Q: What surface does the binder cover? The target is putative vesicle-associated membrane protein 726 isoform B, from fabids, possibly just one domain of it, and the binder is a 65-residue minibinder.

Target sequence: MGQQSLIYSFVARGTVILAEYTEFTGNFTGVAAQCLQKLPSSNNKFTYNCDGHTFNYLVDNGFTYCVVAVESAGRQIPIAFLERIKEDFTKKYAGGKAATAAAQSLNREFGYVYVLQICIVNLL

Starting binder: QNFFNSSNVSARSRAMLIELYDLYREGKSEAREIAESARKSLGLSEERFEELFERMYRDMKAASQ

In silico complex, binder last:
Amino acid sequence: MGQQSLIYSFVARGTVILAEYTEFTGNFTGVAAQCLQKLPSSNNKFTYNCDGHTFNYLVDNGFTYCVVAVESAGRQIPIAFLERIKEDFTKKYAGGKAATAAAQSLNREFGYVYVLQICIVNLL
Amino acid sequence: QNFFNSSNVSARSRAMLIELYDLYREGKSEAREIAESARKSLGLSEERFEELFERMYRDMKAASQ
């Protein structure tokens, strides 16, 4: 069970971050955002290793889901987490709100999902 | 940077989890839906999920003073 397995996460529309979760300050947010600017727009999954961490991205229908994990967490935990976040986000915003939401405007309402999902994974 | 030097759950996140658990125990539908989605996605039995959620709650309460 990995304490601190998942460190930082966001969901974006294109390059606009709509909601993000972090317990910590640091340069991961900047690095993850720079990588977001360069990702292909096609539906796919991407993983990059940097400085003992993996930067994991899931692109789906115009939205990008990112989680930064410690490298020791492996590939399965971060990818499974992204699939869960994508399903929860898609379901919660099925009415179309996410298509027009402003940067950072979904932090509060989606934050409960992030906090529960990340903390339970880190306990497991 | 600070990411490596701080591993504690923030006071804000602790407060959010405590609130979510309280609403979940009260039977509030939104809290129950959030919890059920997490449980199903993680492949956990109801018993195992409740154990983990309650343990998380106790830890967060203790850290909150």
């Amino acid at each position: 069970m990995g304490q601190q397995s998942l460190i930082y996460s966001f969901v974006a529309r294109g390059t606009v971050i709509l909601a993000e979760y972090t317990e910590f300050t640091g340069n991961f947010t900047g690095v993850a955002a720079q990588c977001l600017q360069k990702l292909p727009s096609s539906n796919n999954k991407f993983t990059y290793n940097c400085d003992g961490h993996t930067f994991n991205y899931l692109v789906d229908n115009g939205f990008t889901y990112c989680v930064v994990a410690v490298e020791s967490a492996g590939r399965q935990i971060p990818i499974a987490f992204l699939e869960r976040i994508k399903e929860d986000f898609t379901k919660k915003y099925a009415g179309g709100k996410a298509a027009t939401a402003a940067a950072q405007s979904l932090n509060r309402e989606f934050g409960y999902v992030y906090v529960l999902q990340i903390c339970i994974v880190n306990l497991l | 940077q600070n990411f490596f030097n701080s591993s504690n759950v923030s006071a804000r996140s602790r407060a959010m989890l405590i609130e979510l658990y309280d609403l979940y125990r009260e039977g509030k539908s939104e809290a129950r839906e959030i919890a059920e989605s997490a449980r199903k996605s993680l492949g956990l039995s109801e018993e195992r999920f409740e154990e983990l959620f309650e343990r998380m709650y106790r830890d967060m309460k203790a850290a909150s003073q």

A: It covers a mostly helical surface. The target's Tyr112, Val115, Leu116, Cys119, Ile120 and Leu123 form a hydrophobic strip, flanked by charged residues such as Arg84 and Asp88, with Glu23 in a nearby loop. All structures and outcomes here come from computational prediction, not measurement.

Q: What happens on changing the binder's methionine 56 to leucine?

A: This substitution is expected to enhance affinity. In helix 3, both side chains rest against the target's Cys119, Ile120 and Leu123, so the less flexible leucine may simply fill that site at a lower entropic cost. The binder's Phe4 also gains contacts, while its Phe49 draws away from the target's Ile120. Leu56 enters the parent sequence, the best design so far, against which each variant is compared.

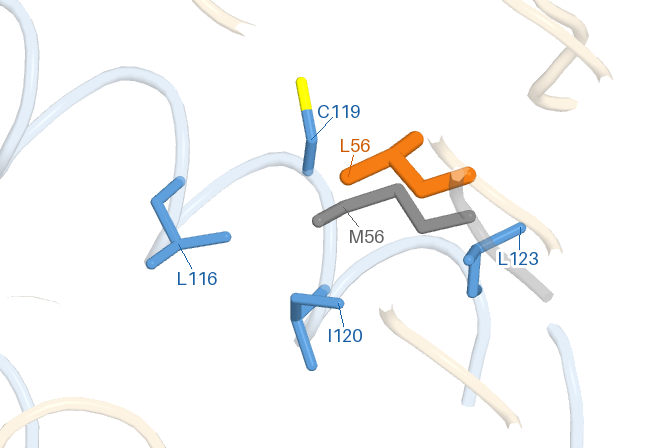
Methionine 56 to leucine beside the target's Leu116, Cys119, Ile120 and Leu123, with the old side chain gray, the new one orange and target residues blue. These views use one predicted model apiece and draw its polar contacts as dashes; the text counts only contacts that most of the models share.

Q: What about serine 6 to proline?

A: Predicted binding is about the same. Neither residue makes a lasting target contact from this binder loop, and Ser6 stays.

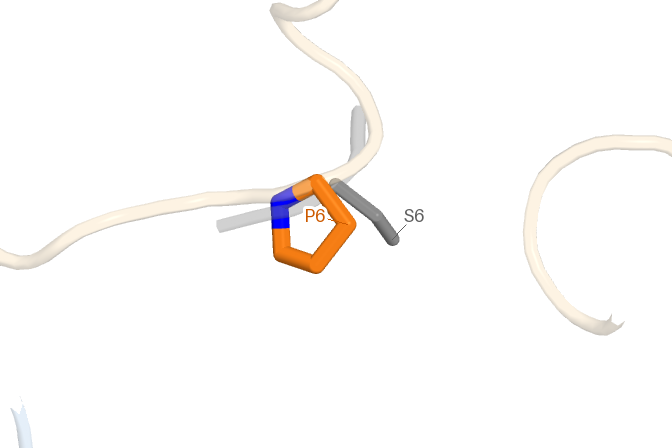
Serine 6 to proline, with no target residue close enough to draw.

Q: And leucine 56 to tyrosine?

A: The variant is predicted to bind far worse. Leucine nestles against the target's Cys119, Ile120 and Leu123, whereas with tyrosine the binder cannot be placed reliably. A site that accepts methionine and leucine may have no room for a rigid ring with a polar hydroxyl. Leu56 is kept.

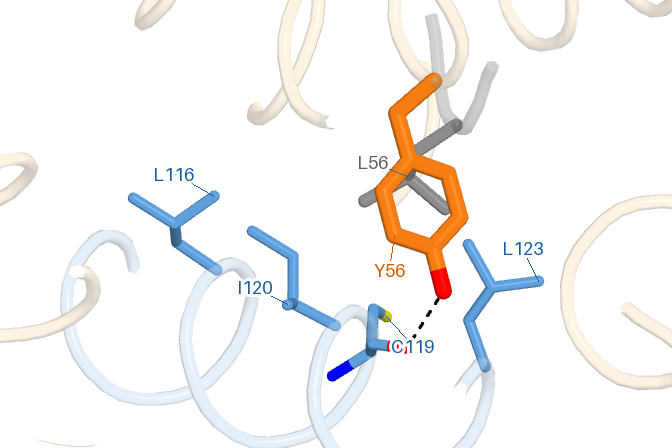
Leucine 56 to tyrosine near the target's Leu116, Cys119, Ile120 and Leu123.

Q: How does leucine 17 to valine fare?

A: Expected affinity hardly changes. From helix 1, leucine reaches the target's Val115, Leu116 and Cys119, but the shorter valine reaches only Val115. The binder shifts and its Phe4 loses contacts too. These losses do not explain the even result, and the parent sequence retains leucine.

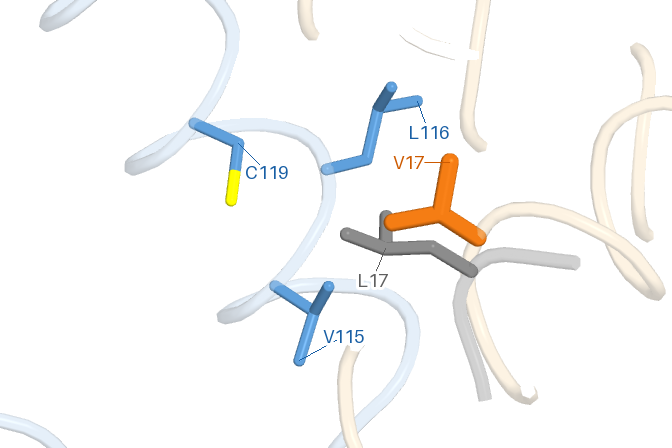
Leucine 17 to valine by the target's Val115, Leu116 and Cys119.

Q: What if glutamate 19 to glutamine is paired with phenylalanine 53 to tyrosine?

A: Together they are computed to be unfavorable. In helix 1, Gln19 preserves the hydrogen bond to the target's Tyr112 but loses glutamate's packing against it. In helix 3, Tyr53 adds the target's Ile120 to the existing Leu116 contact, perhaps bringing a hydroxyl into greasy surroundings. The binder also loses a backbone hydrogen bond from Ser10 and a salt bridge from Glu30. Neither substitution can be blamed alone, and neither is kept.

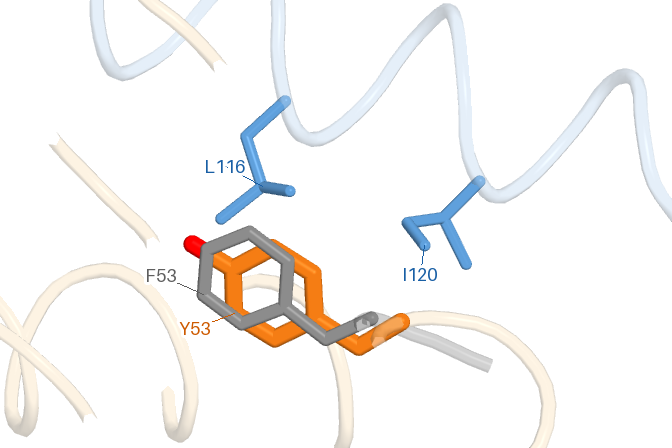
Phenylalanine 53 to tyrosine beside the target's Leu116 and Ile120.

Q: What does valine 9 to asparagine do?

A: It is computed to be neutral. Valine, in a binder loop, only grazes the target's Glu23 and Cys119, while asparagine settles against Glu23. The binder's Met60 gains a contact and its Phe4 loses several, so the changes may offset each other. Val9 remains.

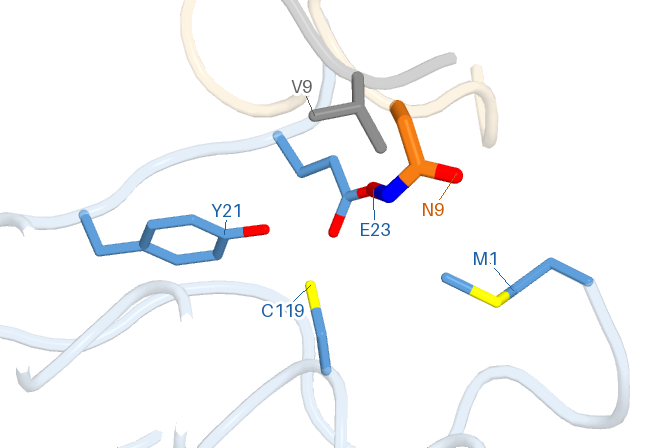
Valine 9 to asparagine near the target's Met1, Tyr21, Glu23 and Cys119.

Q: And arginine 55 to glutamine?

A: No real change in affinity is predicted. Both side chains just brush the target's Leu123 from helix 3, suggesting that the charge matters little here. The parent sequence is unchanged.

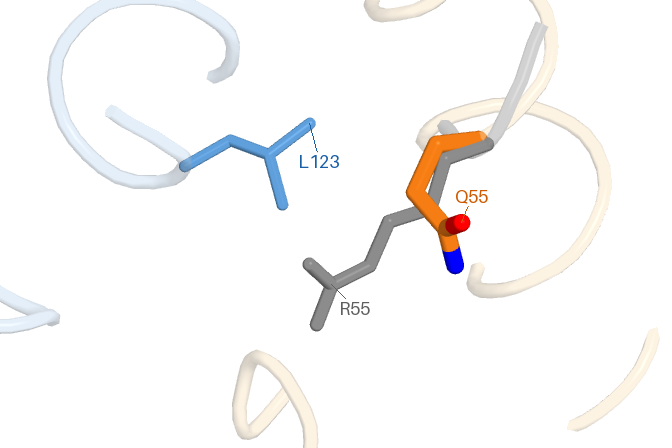
Arginine 55 to glutamine next to the target's Leu123.

Q: What comes of phenylalanine 49 to tyrosine?

A: This is expected to reduce affinity sharply. Phenylalanine in helix 3 lies at the fringe of the target's Leu116 and Ile120. Tyrosine meets Ile120 more fully, but the binder's Phe4 and Ala38 lose contacts with the target's Gln4 and Gln117. Burying a hydroxyl could be costly, though the contacts alone do not account for so large a drop. Phe49 stays.

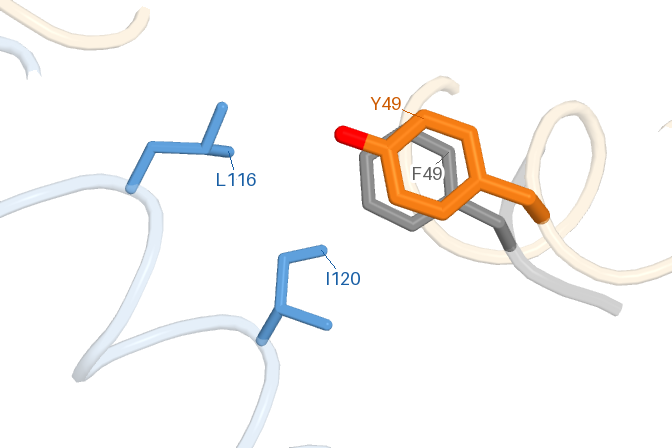
Phenylalanine 49 to tyrosine by the target's Leu116 and Ile120.

Q: How about serine 37 to lysine with arginine 48 to valine?

A: The pair is predicted to bind worse. Ser37 in helix 2 hydrogen-bonds to the target's Asp88 and Gln117, while lysine finds no steady partner. Val48 in helix 3 gives up arginine's faint contact with the target's Leu124. The binder shifts, and its Ser41 picks up Asp88, but its Phe4 and Glu30 lose contacts. The lost hydrogen bonds may matter, although the two effects cannot be separated. Both substitutions are dropped.

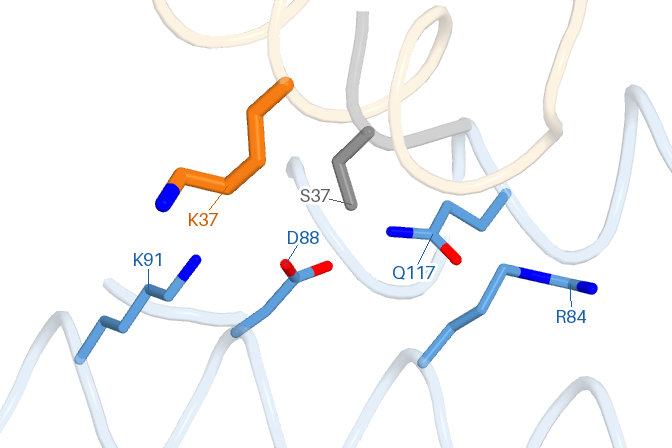
Serine 37 to lysine near the target's Arg84, Asp88, Lys91 and Gln117.

Q: What about alanine 38 to lysine?

A: It is computed to be favorable. From helix 2, alanine touches the target's Leu116 and Gln117. Lysine lies along Leu116 and Ile120, hydrogen-bonds to Gln117 and forms a salt bridge with Asp88. Its hydrocarbon stem and charged tip seem well matched to this border between nonpolar and polar surface. As the binder shifts, its Ser13 gains a hydrogen bond to the target's Tyr21 and its Ser37 loses the one to Asp88. Lys38 is carried forward.

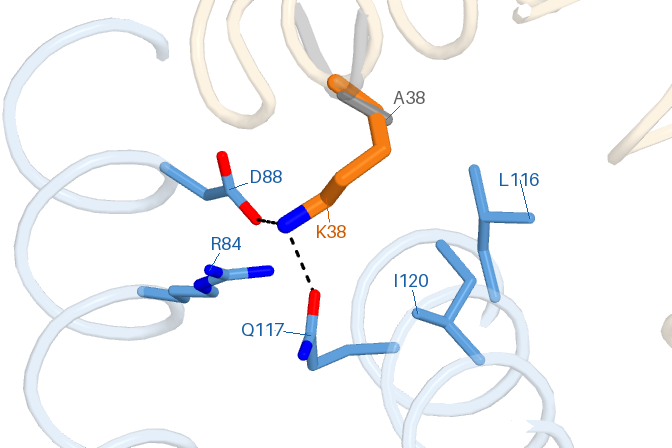
Alanine 38 to lysine among the target's Arg84, Asp88, Leu116, Gln117 and Ile120, with the old binder laid onto the new pose.

Q: And leucine 42 to isoleucine?

A: Affinity is expected to fall. Leucine in helix 2 skims the target's Arg84 and Ile120, and isoleucine only Ile120. The binder's Lys38 gains packing, but its Asn8 and Ser10 lose some. Branching close to the backbone may suit this helix less well. Leu42 is retained.

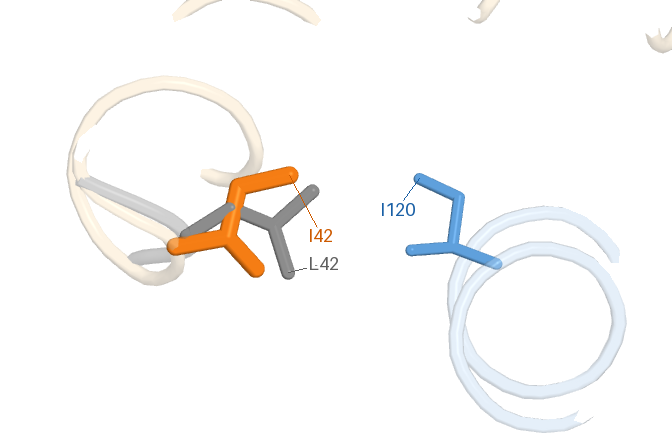
Leucine 42 to isoleucine beside the target's Ile120, with the old binder laid onto the new pose.

Q: What follows from serine 37 to asparagine?

A: The variant is predicted to bind better. Serine by now sits only loosely near the target's Asp88 and Lys91, and asparagine is similarly light against Lys91 and Lys92. The binder's Ile34 gains contact with the target's Tyr112, while its Asn8 loses Gln4. A neutral amide may suit these lysines, but such slight contacts leave the cause uncertain. Asn37 joins the parent sequence.

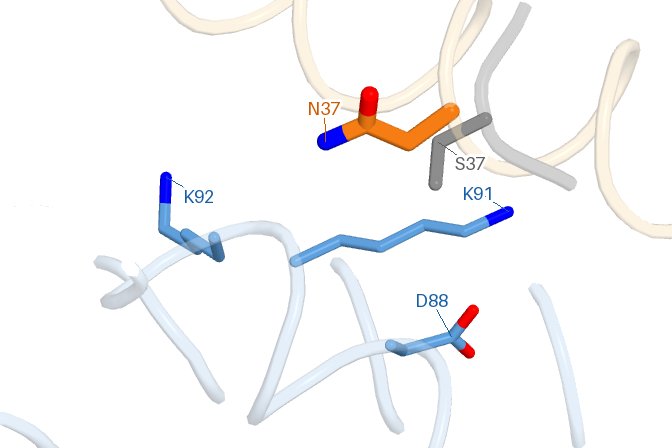
Serine 37 to asparagine near the target's Asp88, Lys91 and Lys92.

Q: What about phenylalanine 3 to asparagine together with leucine 23 to methionine?

A: The computed result is about level. Binder loop position 3 has no persistent target contact with either residue. In helix 1, Met23 lies against the target's Tyr112, which leucine scarcely reaches, but the binder's Leu17 loses the target's Val115. Neither substitution is adopted here.

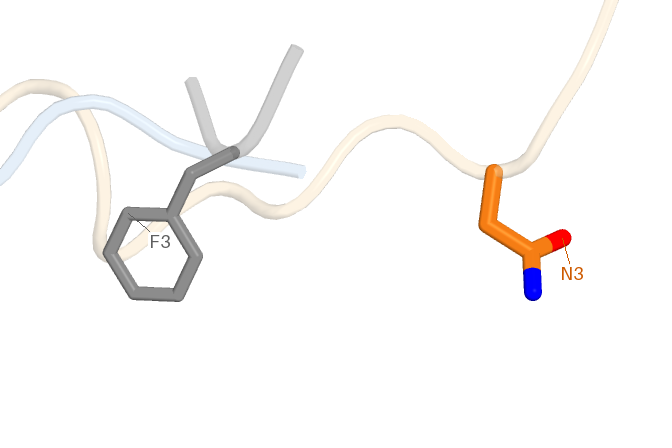
Phenylalanine 3 to asparagine, with the old binder laid onto the new pose and no target residue close enough to draw.

Q: How does lysine 38 to asparagine compare?

A: It is expected to reduce affinity. Asparagine still touches the target's Leu116 and hydrogen-bonds to Gln117, but the Asp88 salt bridge and Ile120 contact disappear. The binder shifts, losing hydrogen bonds from its Ser13 and Ser41 while gaining packing against the target's Arg84. This suggests that lysine's reach and charge both count, and Lys38 stays.

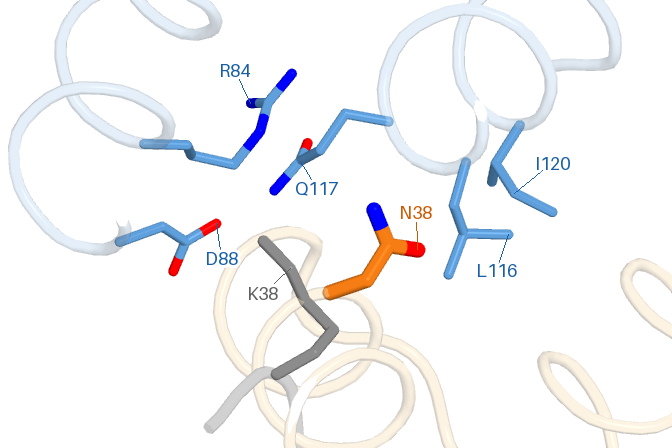
Lysine 38 to asparagine among the target's Arg84, Asp88, Leu116, Gln117 and Ile120.

Q: And leucine 23 to histidine?

A: Predicted affinity is essentially unchanged. Histidine gives up leucine's marginal contact with the target's Tyr112, and the binder's Ile34 also leaves that ring. Those contacts apparently contribute little, and histidine is not kept.

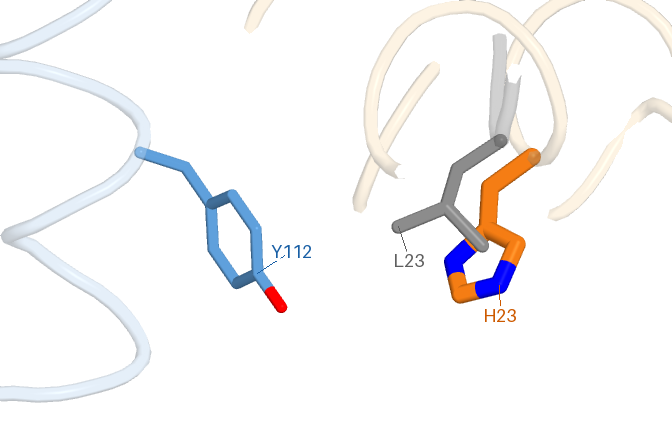
Leucine 23 to histidine beside the target's Tyr112.

Q: What if leucine 23 to methionine comes with aspartate 59 to alanine?

A: This combination is computed to be favorable. Met23 again rests against the target's Tyr112, while the binder's Ile34 loses it. In helix 3, Asp59 grazes the target's Leu123, and alanine makes no steady contact. Removing a charge beside nonpolar surface may help, as may alanine's preference for helices. Since neither substitution appears alone, the credit cannot be assigned. Both are carried forward.

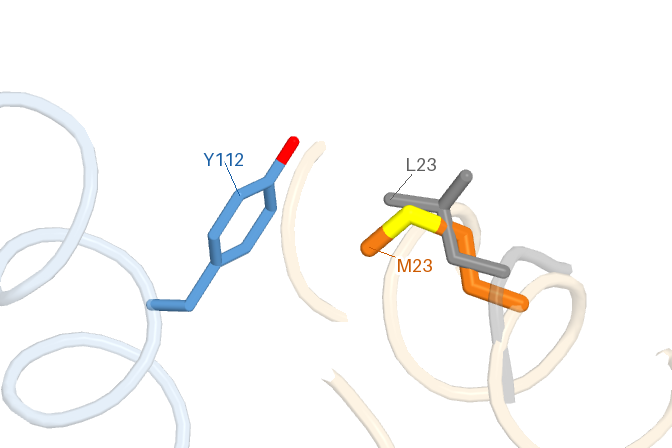
Leucine 23 to methionine beside the target's Tyr112.

Q: What about lysine 38 to leucine with lysine 40 to glutamate?

A: The variant is predicted to bind much worse. Leu38 contacts the target's Arg84, Leu116, Gln117 and Ile120 but can form neither the Asp88 salt bridge nor the Gln117 hydrogen bond. Also in helix 2, Glu40 loses lysine's slight contact with the target's Lys91. The binder shifts, gaining some contacts but loosening its Ser10 from the target's Glu23. The missing salt bridge fits the result with asparagine at 38, though Glu40 may share the blame. Both lysines remain.

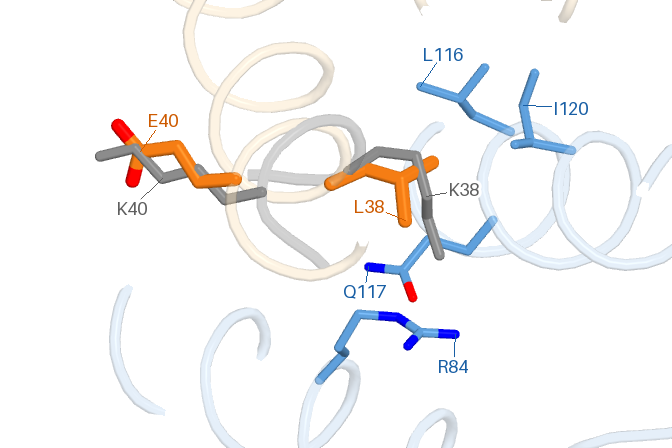
Lysine 38 to leucine, from the variant with lysine 40 to glutamate, near the target's Arg84, Leu116, Gln117 and Ile120, with the old binder laid onto the new pose.

Q: Which design is best overall?

A: The one carrying Met23, Asn37, Lys38, Leu56 and Ala59. It is predicted to bind far better than the starting binder, with a confidently modelled interface.

Final binder: QNFFNSSNVSARSRAMLIELYDMYREGKSEAREIAENKRKSLGLSEERFEELFERLYRAMKAASQ

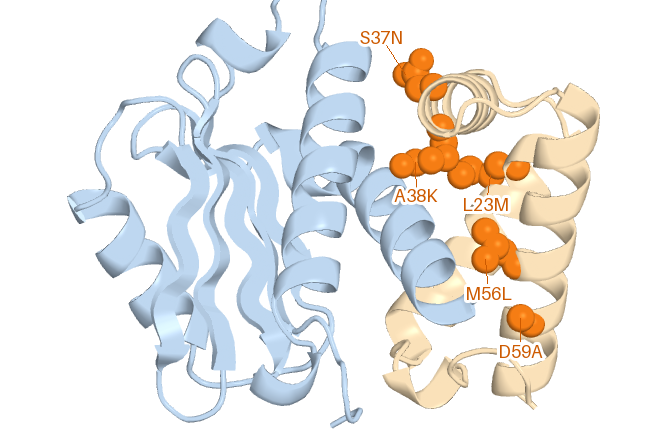
The whole final complex, with the target pale blue, the binder pale orange and side chains that differ from the start as orange spheres.

Q: What does this target want from a binder?

A: The predictions favor nonpolar side chains along its hydrophobic strip, supplied by the binder's Met16, Leu17, Leu20, Phe53 and Leu56, although valine is tolerated at 17. At the edge, they favor a long, positive side chain at binder position 38, with lysine crossing the target's Leu116 and Ile120 to reach Asp88. Beside it they prefer asparagine at 37, and they favor Met23 and Ala59 as a pair.

The modelled interface also relies on polar contacts from the binder's Ser10 and Ser13 to the target's Glu23, from Glu19 to Tyr112, and from Ser41 to Arg84 and Glu87. Binder positions 6, 9 and 55 appear more forgiving. The predictions argue against tyrosine at binder positions 49 and 56, isoleucine at 42, and giving up the charged lysine at 38.